Reshaping a minibinder against a ChrR-like cupin domain

The target was a ChrR-like cupin domain-containing protein from Croceicoccus, and the sequence used may represent just one domain of it. Its binding site spanned strands, loops and a helical stretch near the C-terminus.

Target sequence: MSIDECLVPKEDRKWLQLAEGIDIQVLFSSNETGRWTVLIRGQKGASFARHKHYGAGEYYVVKGRMDYRMGSAVEGTYGYEPLGVVHEETTFTEYTELYFSNFGPVLFLDDDDNVISILDNYLLESLQNPEVPRG

Starting 90-residue minibinder: GRRRLSPEQRERFKELLQEELRRILEEVERARDVERYGRRYGVNFGEFLRDLLSLSPEKRERNIAVIAQHYSNNAIRPRDEFEDLYEEVQ

A model of the two together, with the target as the first chain:
Amino acid sequence: MSIDECLVPKEDRKWLQLAEGIDIQVLFSSNETGRWTVLIRGQKGASFARHKHYGAGEYYVVKGRMDYRMGSAVEGTYGYEPLGVVHEETTFTEYTELYFSNFGPVLFLDDDDNVISILDNYLLESLQNPEVPRG
Amino acid sequence: GRRRLSPEQRERFKELLQEELRRILEEVERARDVERYGRRYGVNFGEFLRDLLSLSPEKRERNIAVIAQHYSNNAIRPRDEFEDLYEEVQ
């Protein structure tokens, strides 16, 4: 089993809307392994909801700042998020760009831990290839 | 490659996936062997099963429905264990 090598130049990437005030660019996505990597940009005031990692993840804040209840991540901050960790809601307190890489789905949760929606390699593929009307 | 499902095929796939998830959860609950599924389908799937089994039956069904809707909306073959269901609705 092999994973394709890829180069993803800046001019080949498009910002795709994930949520209000939050866009992504897909850098890598593998249905074979479930691994996916994006760049995220968040407008000031936008929020990345509470979620659980069903695969280890890591991020690096390329620019800006994001705050959560117990702390903040400023430019240059690296974070590692192990399998099973629940990350509380994060607010972008200024325009922010971050690298976000995951080895499995991220499930967005409500306050009662019900699954609201899923961000994974399959959603990314759908966003890159939006549904075409039946021809 | 992956082929887009029609709205009817997506609904059928969602139904089949929900039924299959229920079947898997019943088997795991009876045998208390989530690790077997984690070895077979990946540790991430095992974590899904553990979380679902920790929920009340009512919440479990609600979460199964959200999960199935996600995969049906995205026309996916998320894991080998569901590939047959995807091909069935083609």
């Amino acid at each position: 089993m092999s994973i394709d090598e890829c180069l993803v130049p800046k001019e080949d990437r498009k910002w795709l809307q994930l949520a209000e005030g939050i866009d992504i660019q897909v850098l890598f996505s593998s249905n074979e392994t479930g691994r996916w990597t994006v760049l995220i940009r968040g407008q000031k005031g936008a929020s990345f909801a509470r979620h659980k990692h069903y695969g280890a993840g890591e991020y690096y804040v390329v620019k800006g700042r994001m705050d959560y209840r117990m702390g903040s991540a400023v430019e240059g901050t690296y974070g590692y998020e192990p399998l099973g960790v629940v990350h509380e809601e994060t607010t972008f307190t200024e325009y922010t760009e971050l690298y976000f890489s995951n080895f499995g789905p991220v499930l967005f949760l409500d306050d009662d831990d019900n699954v609201i929606s899923i961000l994974d390699n399959y959603l990314l593929e759908s966003l890159q290839n939006p549904e075409v009307p039946r021809g | 490659g992956r082929r887009r499902l029609s709205p009817e095929q997506r609904e059928r796939f969602k139904e089949l996936l929900q039924e299959e998830l229920r079947r898997i959860l019943e088997e795991v609950e009876r045998a208390r062997d989530v690790e077997r599924y984690g070895r077979r389908y990946g540790v991430n799937f095992g974590e899904f099963l553990r979380d679902l089994l920790s929920l009340s039956p009512e919440k479990r069904e609600r979460n199964i429905a959200v999960i199935a809707q996600h995969y049906s909306n995205n026309a996916i073959r998320p894991r080998d264990e569901f590939e047959d269901l995807y091909e069935e609705v083609q």

The target's strands contributed Lys52, Leu107 and Ile118, its loops Tyr54, Val115, Asp120 and Glu131, and its helical stretch Tyr122, Glu125 and Ser126, among others. Every structure and binding verdict here came from computation, not experiment. Each mutant was built from and compared with the template, the best design up to that point.

The first mutant changed phenylalanine 48 to tyrosine, arginine 62 to tyrosine, asparagine 74 to proline and arginine 79 to glutamate, and the target was predicted to find it a far looser partner. No reliable complex emerged. The binder's Asn74 had hydrogen-bonded to the target's Ser126 from helix 4. Proline cannot make that bond and tends to break helices, making it a plausible but unproven culprit.

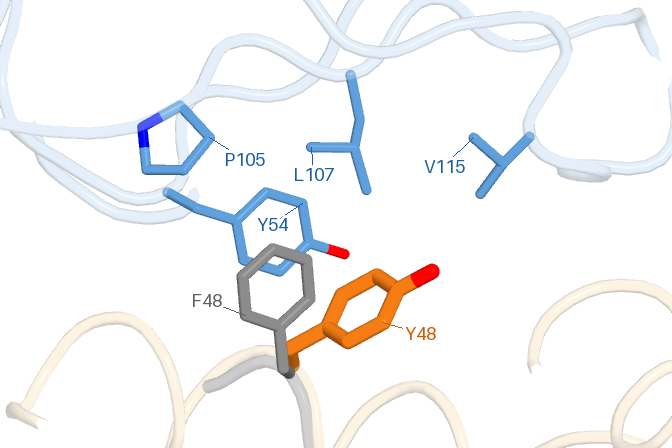
Phenylalanine 48 to tyrosine near the target's Tyr54 and Leu107, with the old side chain gray, the new one orange and target residues blue. The close-ups each come from a single predicted structure, whose polar contacts are dashed; the text follows the consensus of the predictions, so the two can differ.

With phenylalanine 48 to tyrosine, aspartate 51 to serine, lysine 59 to glutamine and arginine 77 to lysine, predicted affinity was lower than the template's. The binder's Tyr48 still lay against the target's Tyr54 and Leu107. Ser51 kept a hydrogen bond to the target's Tyr54 but, being uncharged, lost the salt bridge to Lys52. Positions 59 and 77 gave up hydrogen bonds to the target's Asp112 and Tyr122, respectively, so the cost may have been shared.

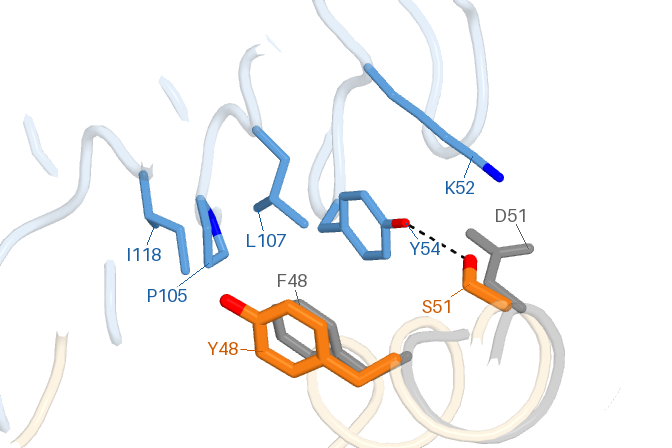
Phenylalanine 48 to tyrosine and aspartate 51 to serine near the target's Lys52, Tyr54 and Leu107.

Histidine 70 to isoleucine was evaluated alone, and the computed call was strongly unfavorable. From helix 4, the binder's histidine had rested on the target's Ile118 and Asp120 and hydrogen-bonded to the latter. Isoleucine kept only the Ile118 contact, and the binder shifted. This spot apparently needed a polar partner for the carboxylate as well as bulk.

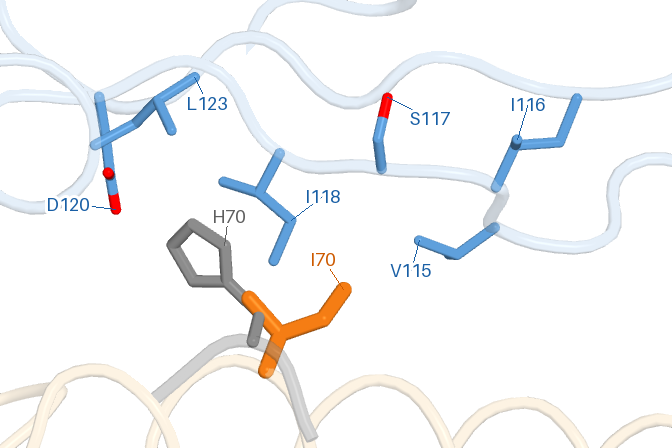
Histidine 70 to isoleucine near the target's Ile118 and Asp120.

Changing arginine 2 to tyrosine, aspartate 51 to leucine and tyrosine 71 to glutamate was predicted to make a much looser binder. It could not be docked with confidence. The substitutions removed the charges that paired with the target's Glu125 and Lys52, and replaced the ring lying on its Tyr122 with an acid. Any of these could have mattered.

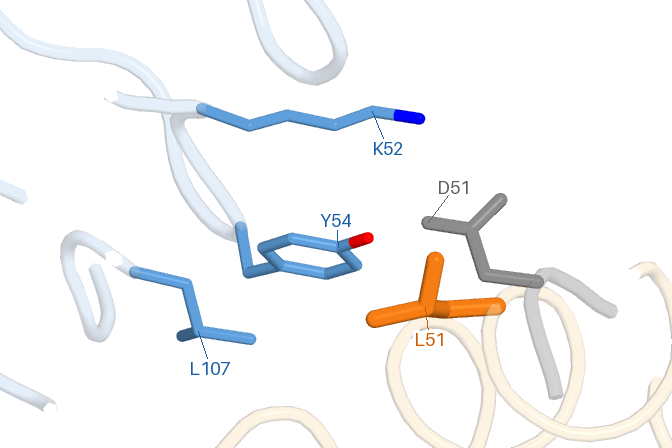
Aspartate 51 to leucine near the target's Lys52, Tyr54 and Leu107.

For histidine 70 to leucine, asparagine 74 to phenylalanine and proline 78 to leucine, modelled affinity declined steeply, with no dependable pose. The binder's Pro78 had only grazed the target, but His70 and Asn74 had hydrogen-bonded to the target's Asp120 and Ser126. Their hydrophobic replacements could not, which fit the earlier result at position 70.

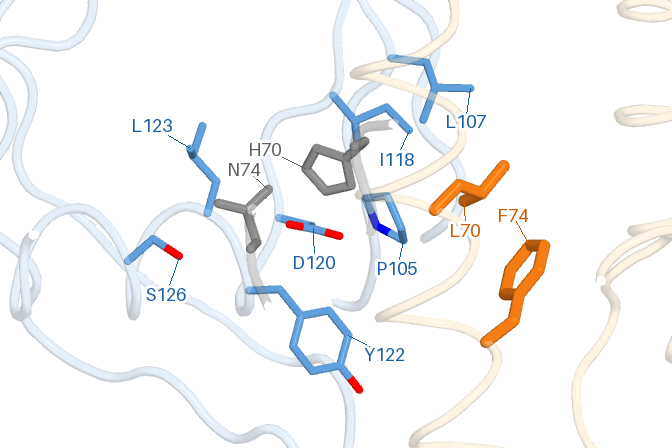
Histidine 70 to leucine and asparagine 74 to phenylalanine, laid onto the template's pose near the target's Asp120, Tyr122 and Ser126.

Given asparagine 44 to glycine, arginine 62 to lysine, isoleucine 67 to phenylalanine and isoleucine 76 to arginine, the target was predicted to find the binder a tighter partner. Position 44 lost hydrogen bonds to the backbone of the target's Tyr54 and Phe103, position 62 lost one to Asn114, and position 67 stayed marginal. However, the binder's long Arg76 reached from its loop to hydrogen-bond with the target's backbone at Ser126 and Asn129. The binder's Tyr71 also gained a hydrogen bond to the target's Asp120, and Phe82 settled against Tyr122. Credit could not be divided, and all four substitutions entered the template.

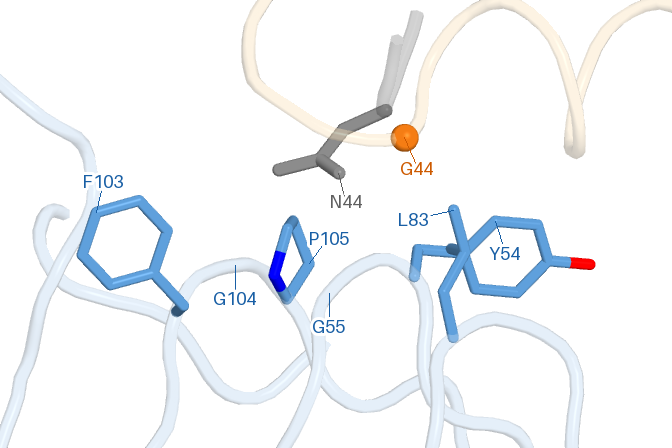
Asparagine 44 to glycine near the target's Tyr54, Leu83 and Phe103.

With arginine 76 to aspartate, computed affinity was far lower than the new template's. The short acid made no lasting contact, the pose moved, and the recent contacts of the binder's Tyr71 and Phe82 vanished. Aspartate cannot donate hydrogen bonds to backbone carbonyls, and the target's nearby Glu125 may have repelled it.

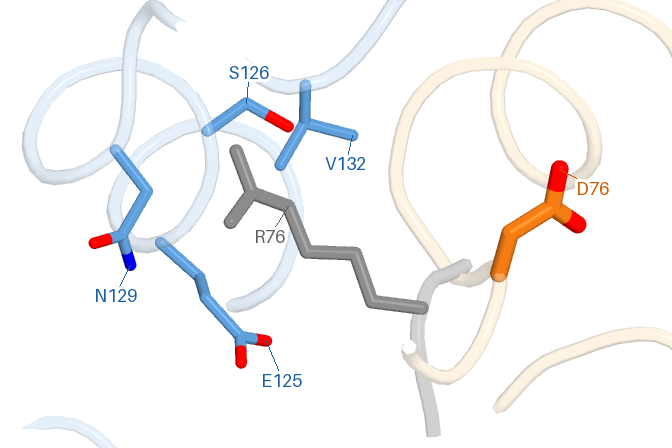
Arginine 76 to aspartate near the target's Glu125, Ser126 and Asn129.

Asparagine 63 to histidine was tested next, and the prediction was unfavorable. In helix 4, the binder's asparagine had hydrogen-bonded to the backbone of the target's Val115. Histidine touched Asn114 and Val115 without making that bond, and the binder's Phe82 left the target's Tyr122. The small amide probably suited the backbone geometry better than a ring.

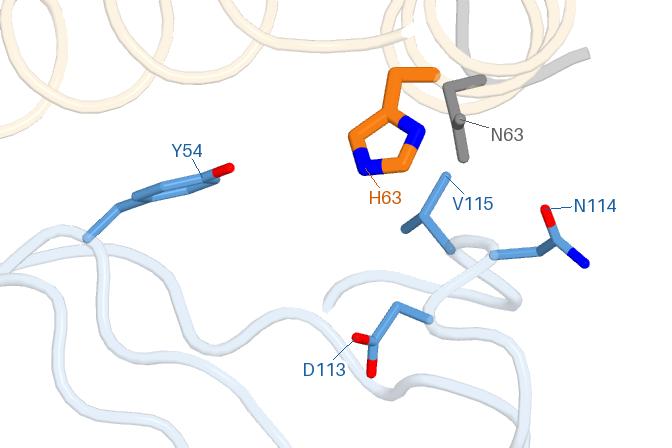
Asparagine 63 to histidine near the target's Asn114 and Val115.

Alanine 75 to valine was predicted to make a tighter binder. Alanine had scarcely reached the target's Tyr122, whereas the branched valine packed against it. The binder's neighboring Arg76 gained contact with the target's Glu131, while Arg77 gained a salt bridge to Glu125 and a backbone hydrogen bond to Asn31. A little hydrophobic bulk seemed to seat the whole loop, and this mutant became the template.

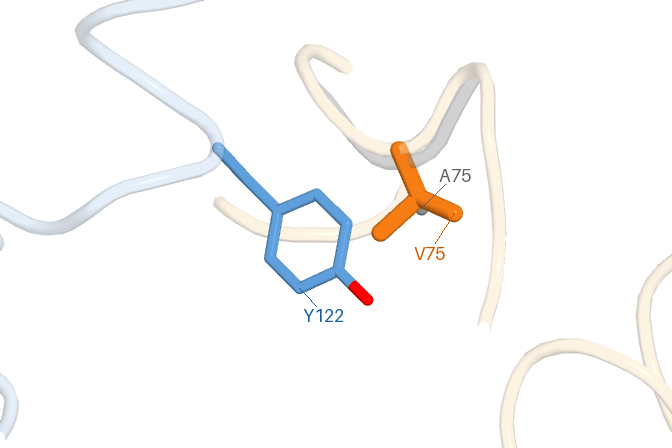
Alanine 75 to valine beside the target's Tyr122.

With arginine 2 to histidine, arginine 10 to proline, lysine 59 to glutamate and phenylalanine 82 to tryptophan, modelled affinity fell sharply. Position 2 had no stable contact before or after. The binder's Pro10 lost the salt bridge to the target's Glu131 and may have disturbed helix 1. Glu59 lost the backbone hydrogen bond to the target's Asp112, and the larger Trp82 did not stay on Tyr122.

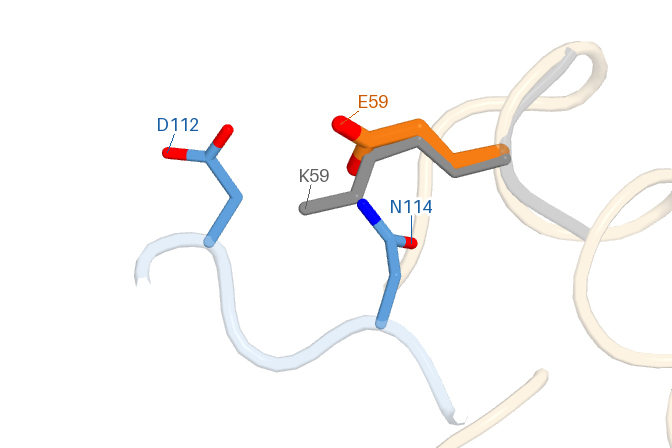
Lysine 59 to glutamate near the target's Asp112 and Asn114.

After valine 66 to arginine, tyrosine 71 to valine and proline 78 to leucine, the target was expected to find the binder a much looser partner. The complex could not be modelled reliably. The binder's Val66 had met the target's Val115, a hydrophobic contact probably ill suited to arginine. Valine at 71 lacked both the hydroxyl for the target's Asp120 and the ring for Tyr122.

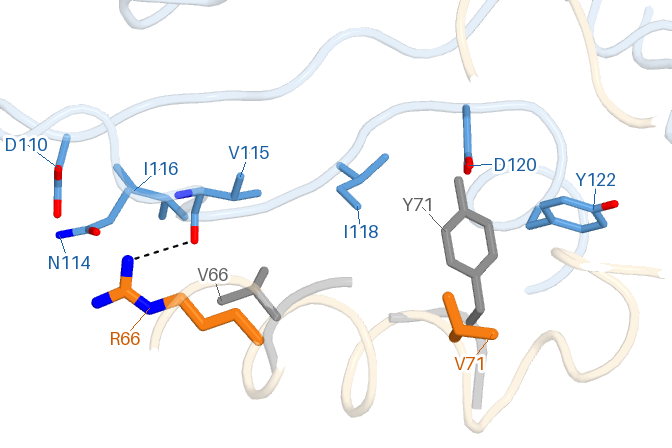
Valine 66 to arginine and tyrosine 71 to valine near the target's Val115, Asp120 and Tyr122.

For phenylalanine 48 to histidine, aspartate 51 to lysine, arginine 77 to glutamate and proline 78 to phenylalanine, predicted affinity was far below the template's. The binder moved, taking His48 toward the target's Asp120 and Tyr122 and placing Phe78 on Tyr122. Both charge reversals cost salt bridges: the binder's Lys51 no longer paired with the target's Lys52, and Glu77 sat close to the like-charged Glu125. The new contacts evidently did not compensate.

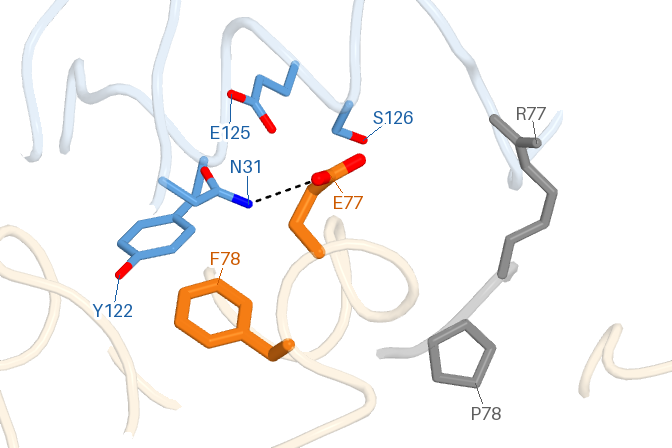
Arginine 77 to glutamate and proline 78 to phenylalanine near the target's Tyr122 and Glu125, with the old binder laid onto the new pose.

Arginine 10 to lysine, aspartate 51 to methionine, lysine 62 to leucine and phenylalanine 82 to tyrosine were evaluated together, and the computed call was strongly unfavorable. No credible pose was found. The binder's Lys62 had been peripheral, and the substitutions at 10 and 82 were conservative. Suspicion therefore fell on Met51, which could not reproduce the polar bonds to the target's Lys52 and Tyr54.

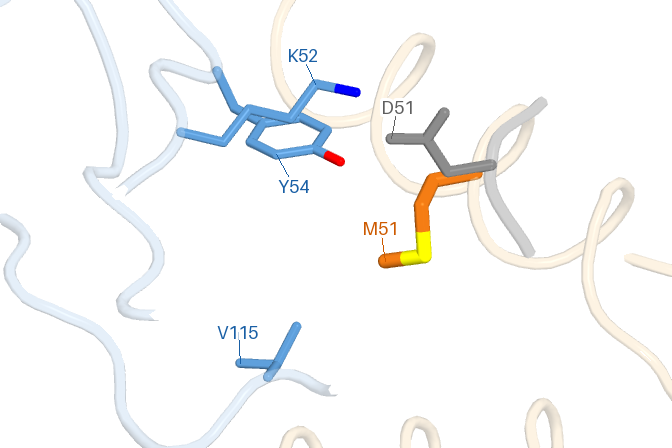
Aspartate 51 to methionine near the target's Lys52 and Tyr54.

Changing arginine 10 to glutamine, glutamate 47 to alanine and valine 75 to leucine was predicted to make a looser binder. The neutral Gln10 and Ala47 lost salt bridges to the target's Glu131 and Lys52, respectively. Leu75 did not hold onto the target's Tyr122, and the loop contacts that had arrived with valine disappeared, hinting that shape mattered there as well as hydrophobicity.

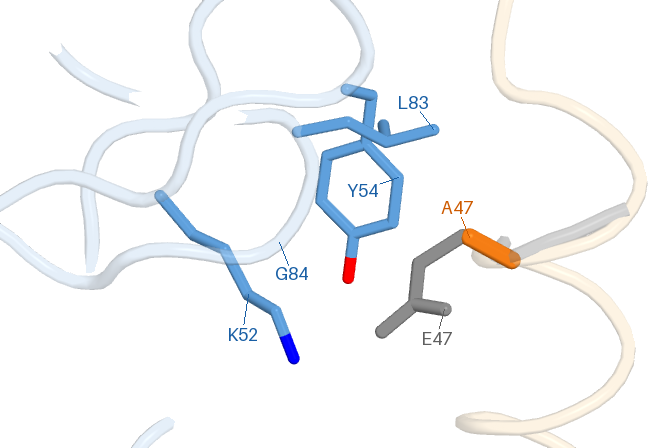
Glutamate 47 to alanine near the target's Lys52, Tyr54, Leu83 and Gly84.

For valine 43 to glutamate, modelled affinity was on par with the template's. The binder's valine, in helix 3, had packed against the target's Leu83. Glutamate only brushed it, but the binder's Glu47 took up that contact, perhaps offsetting the loss. The binder's Arg4 also lost a salt bridge to the target's Glu131. The template was left unchanged.

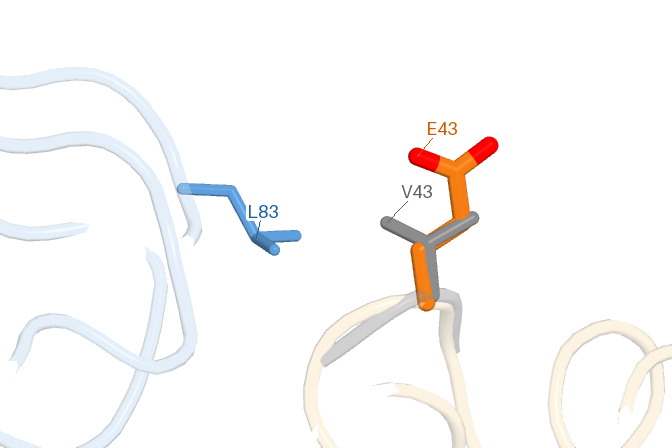
Valine 43 to glutamate beside the target's Leu83.

With lysine 62 to leucine, arginine 76 to lysine and arginine 77 to isoleucine, the target was predicted to find the binder a far looser partner. No trustworthy complex resulted. Isoleucine could not sustain Arg77's salt bridge to the target's Glu125. Lysine kept the charge at 76 but lacked arginine's broad hydrogen-bonding group, which may have mattered at the target's Asn129.

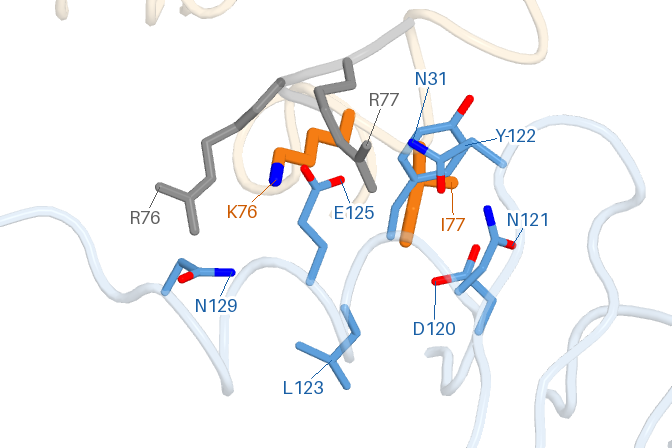
Arginine 76 to lysine and arginine 77 to isoleucine, laid onto the template's pose near the target's Asn31, Glu125 and Asn129.

For glycine 44 to alanine, histidine 70 to arginine and tyrosine 71 to histidine, computed affinity was much lower, and the placement was uncertain. The binder's Gly44 had made little contact, whereas His70 and Tyr71 had both hydrogen-bonded to the target's Asp120. Their replacements can also donate hydrogen bonds, so reach and shape may have been the problem.

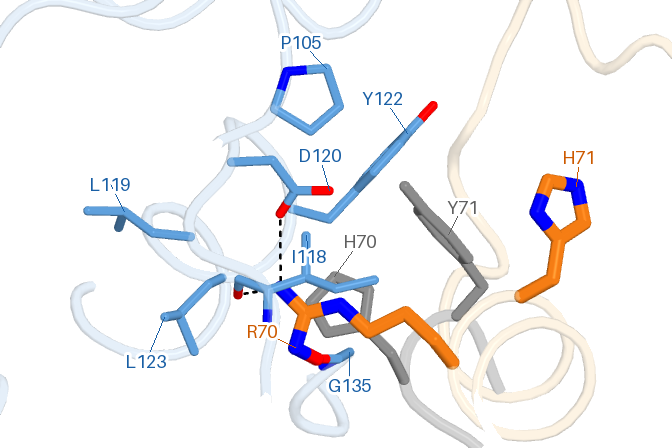
Histidine 70 to arginine and tyrosine 71 to histidine near the target's Ile118, Asp120 and Tyr122.

Aspartate 51 to glutamate, lysine 62 to glutamine and asparagine 74 to tyrosine were assessed together, and the prediction was strongly unfavorable. The binder's Glu51 kept the salt bridge to the target's Lys52 but lost the hydrogen bond to Tyr54, and position 62 stayed marginal. The bulky Tyr74 touched the target's Ser126 without hydrogen-bonding to it. The pose shifted, perhaps to accommodate the longer side chains, and the binder's Arg10 and Glu47 lost their salt bridges.

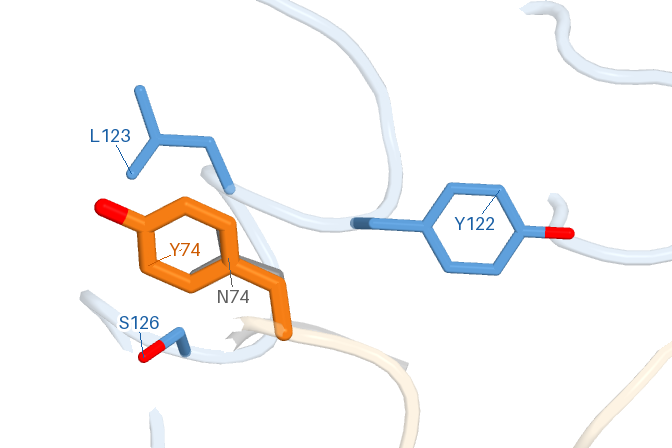
Asparagine 74 to tyrosine near the target's Tyr122, Leu123 and Ser126.

Changing arginine 10 to lysine, valine 43 to glutamate and glutamate 81 to isoleucine was predicted to make a tighter binder. The binder's Lys10 preserved the salt bridge to the target's Glu131, Glu43 again ceded Leu83 to Glu47, and position 81 stayed off the interface. Since Glu43 alone had been neutral, the gain probably involved the other substitutions, though the contacts did not explain it. All three were kept.

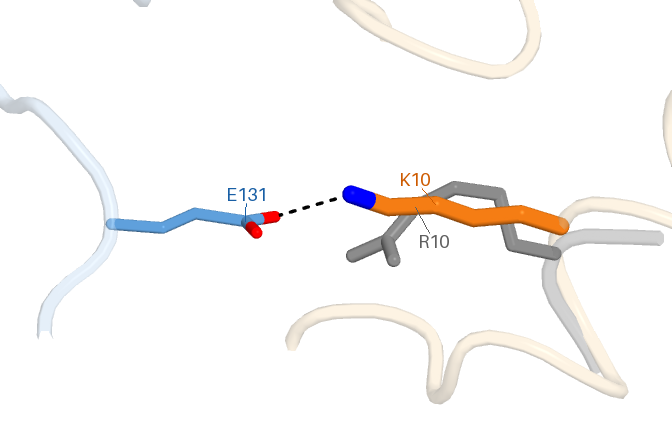
Arginine 10 to lysine beside the target's Glu131.

That mutant was the best overall, with a confidently modelled interface and predicted binding far better than the start's. It carried Lys10, Glu43, Gly44, Lys62, Phe67, Val75, Arg76 and Ile81.

Final sequence: GRRRLSPEQKERFKELLQEELRRILEEVERARDVERYGRRYGEGFGEFLRDLLSLSPEKREKNIAVFAQHYSNNVRRPRDIFEDLYEEVQ

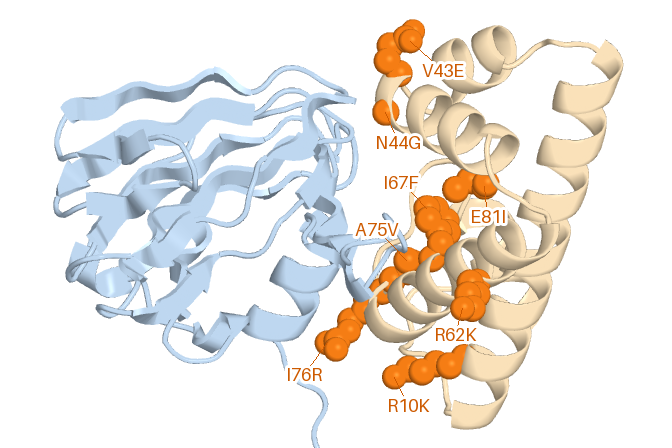
The final complex, with the target pale blue, the binder pale orange and side chains that differ from the start as orange spheres.

Taken together, the predictions favored a binder that matched the target's charges and made well-fitted hydrogen bonds. Single substitutions supported a small amide at binder position 63 for the target's Val115 backbone, histidine at 70 for Asp120, valine at 75 against Tyr122, and arginine at 76 for the backbone near Asn129. Position 43 tolerated either valine or glutamate.

Less directly, the predictions favored acids at binder positions 47 and 51 facing the target's Lys52, and positive charges at 10 and 77 facing Glu131 and Glu125. The binder's Lys59 and Asn74 supplied hydrogen bonds to the target's Asp112 backbone and Ser126. Hydrophobic packing came from Phe48 on the target's Tyr54 and Leu107, Val66 on Val115, and Tyr71 and Phe82 on Tyr122. The changes to avoid, according to the models, were reversing those charges, putting an acid at 76, and trading the polar side chains at 51, 63, 70 and 74 for hydrophobic or bulkier ones.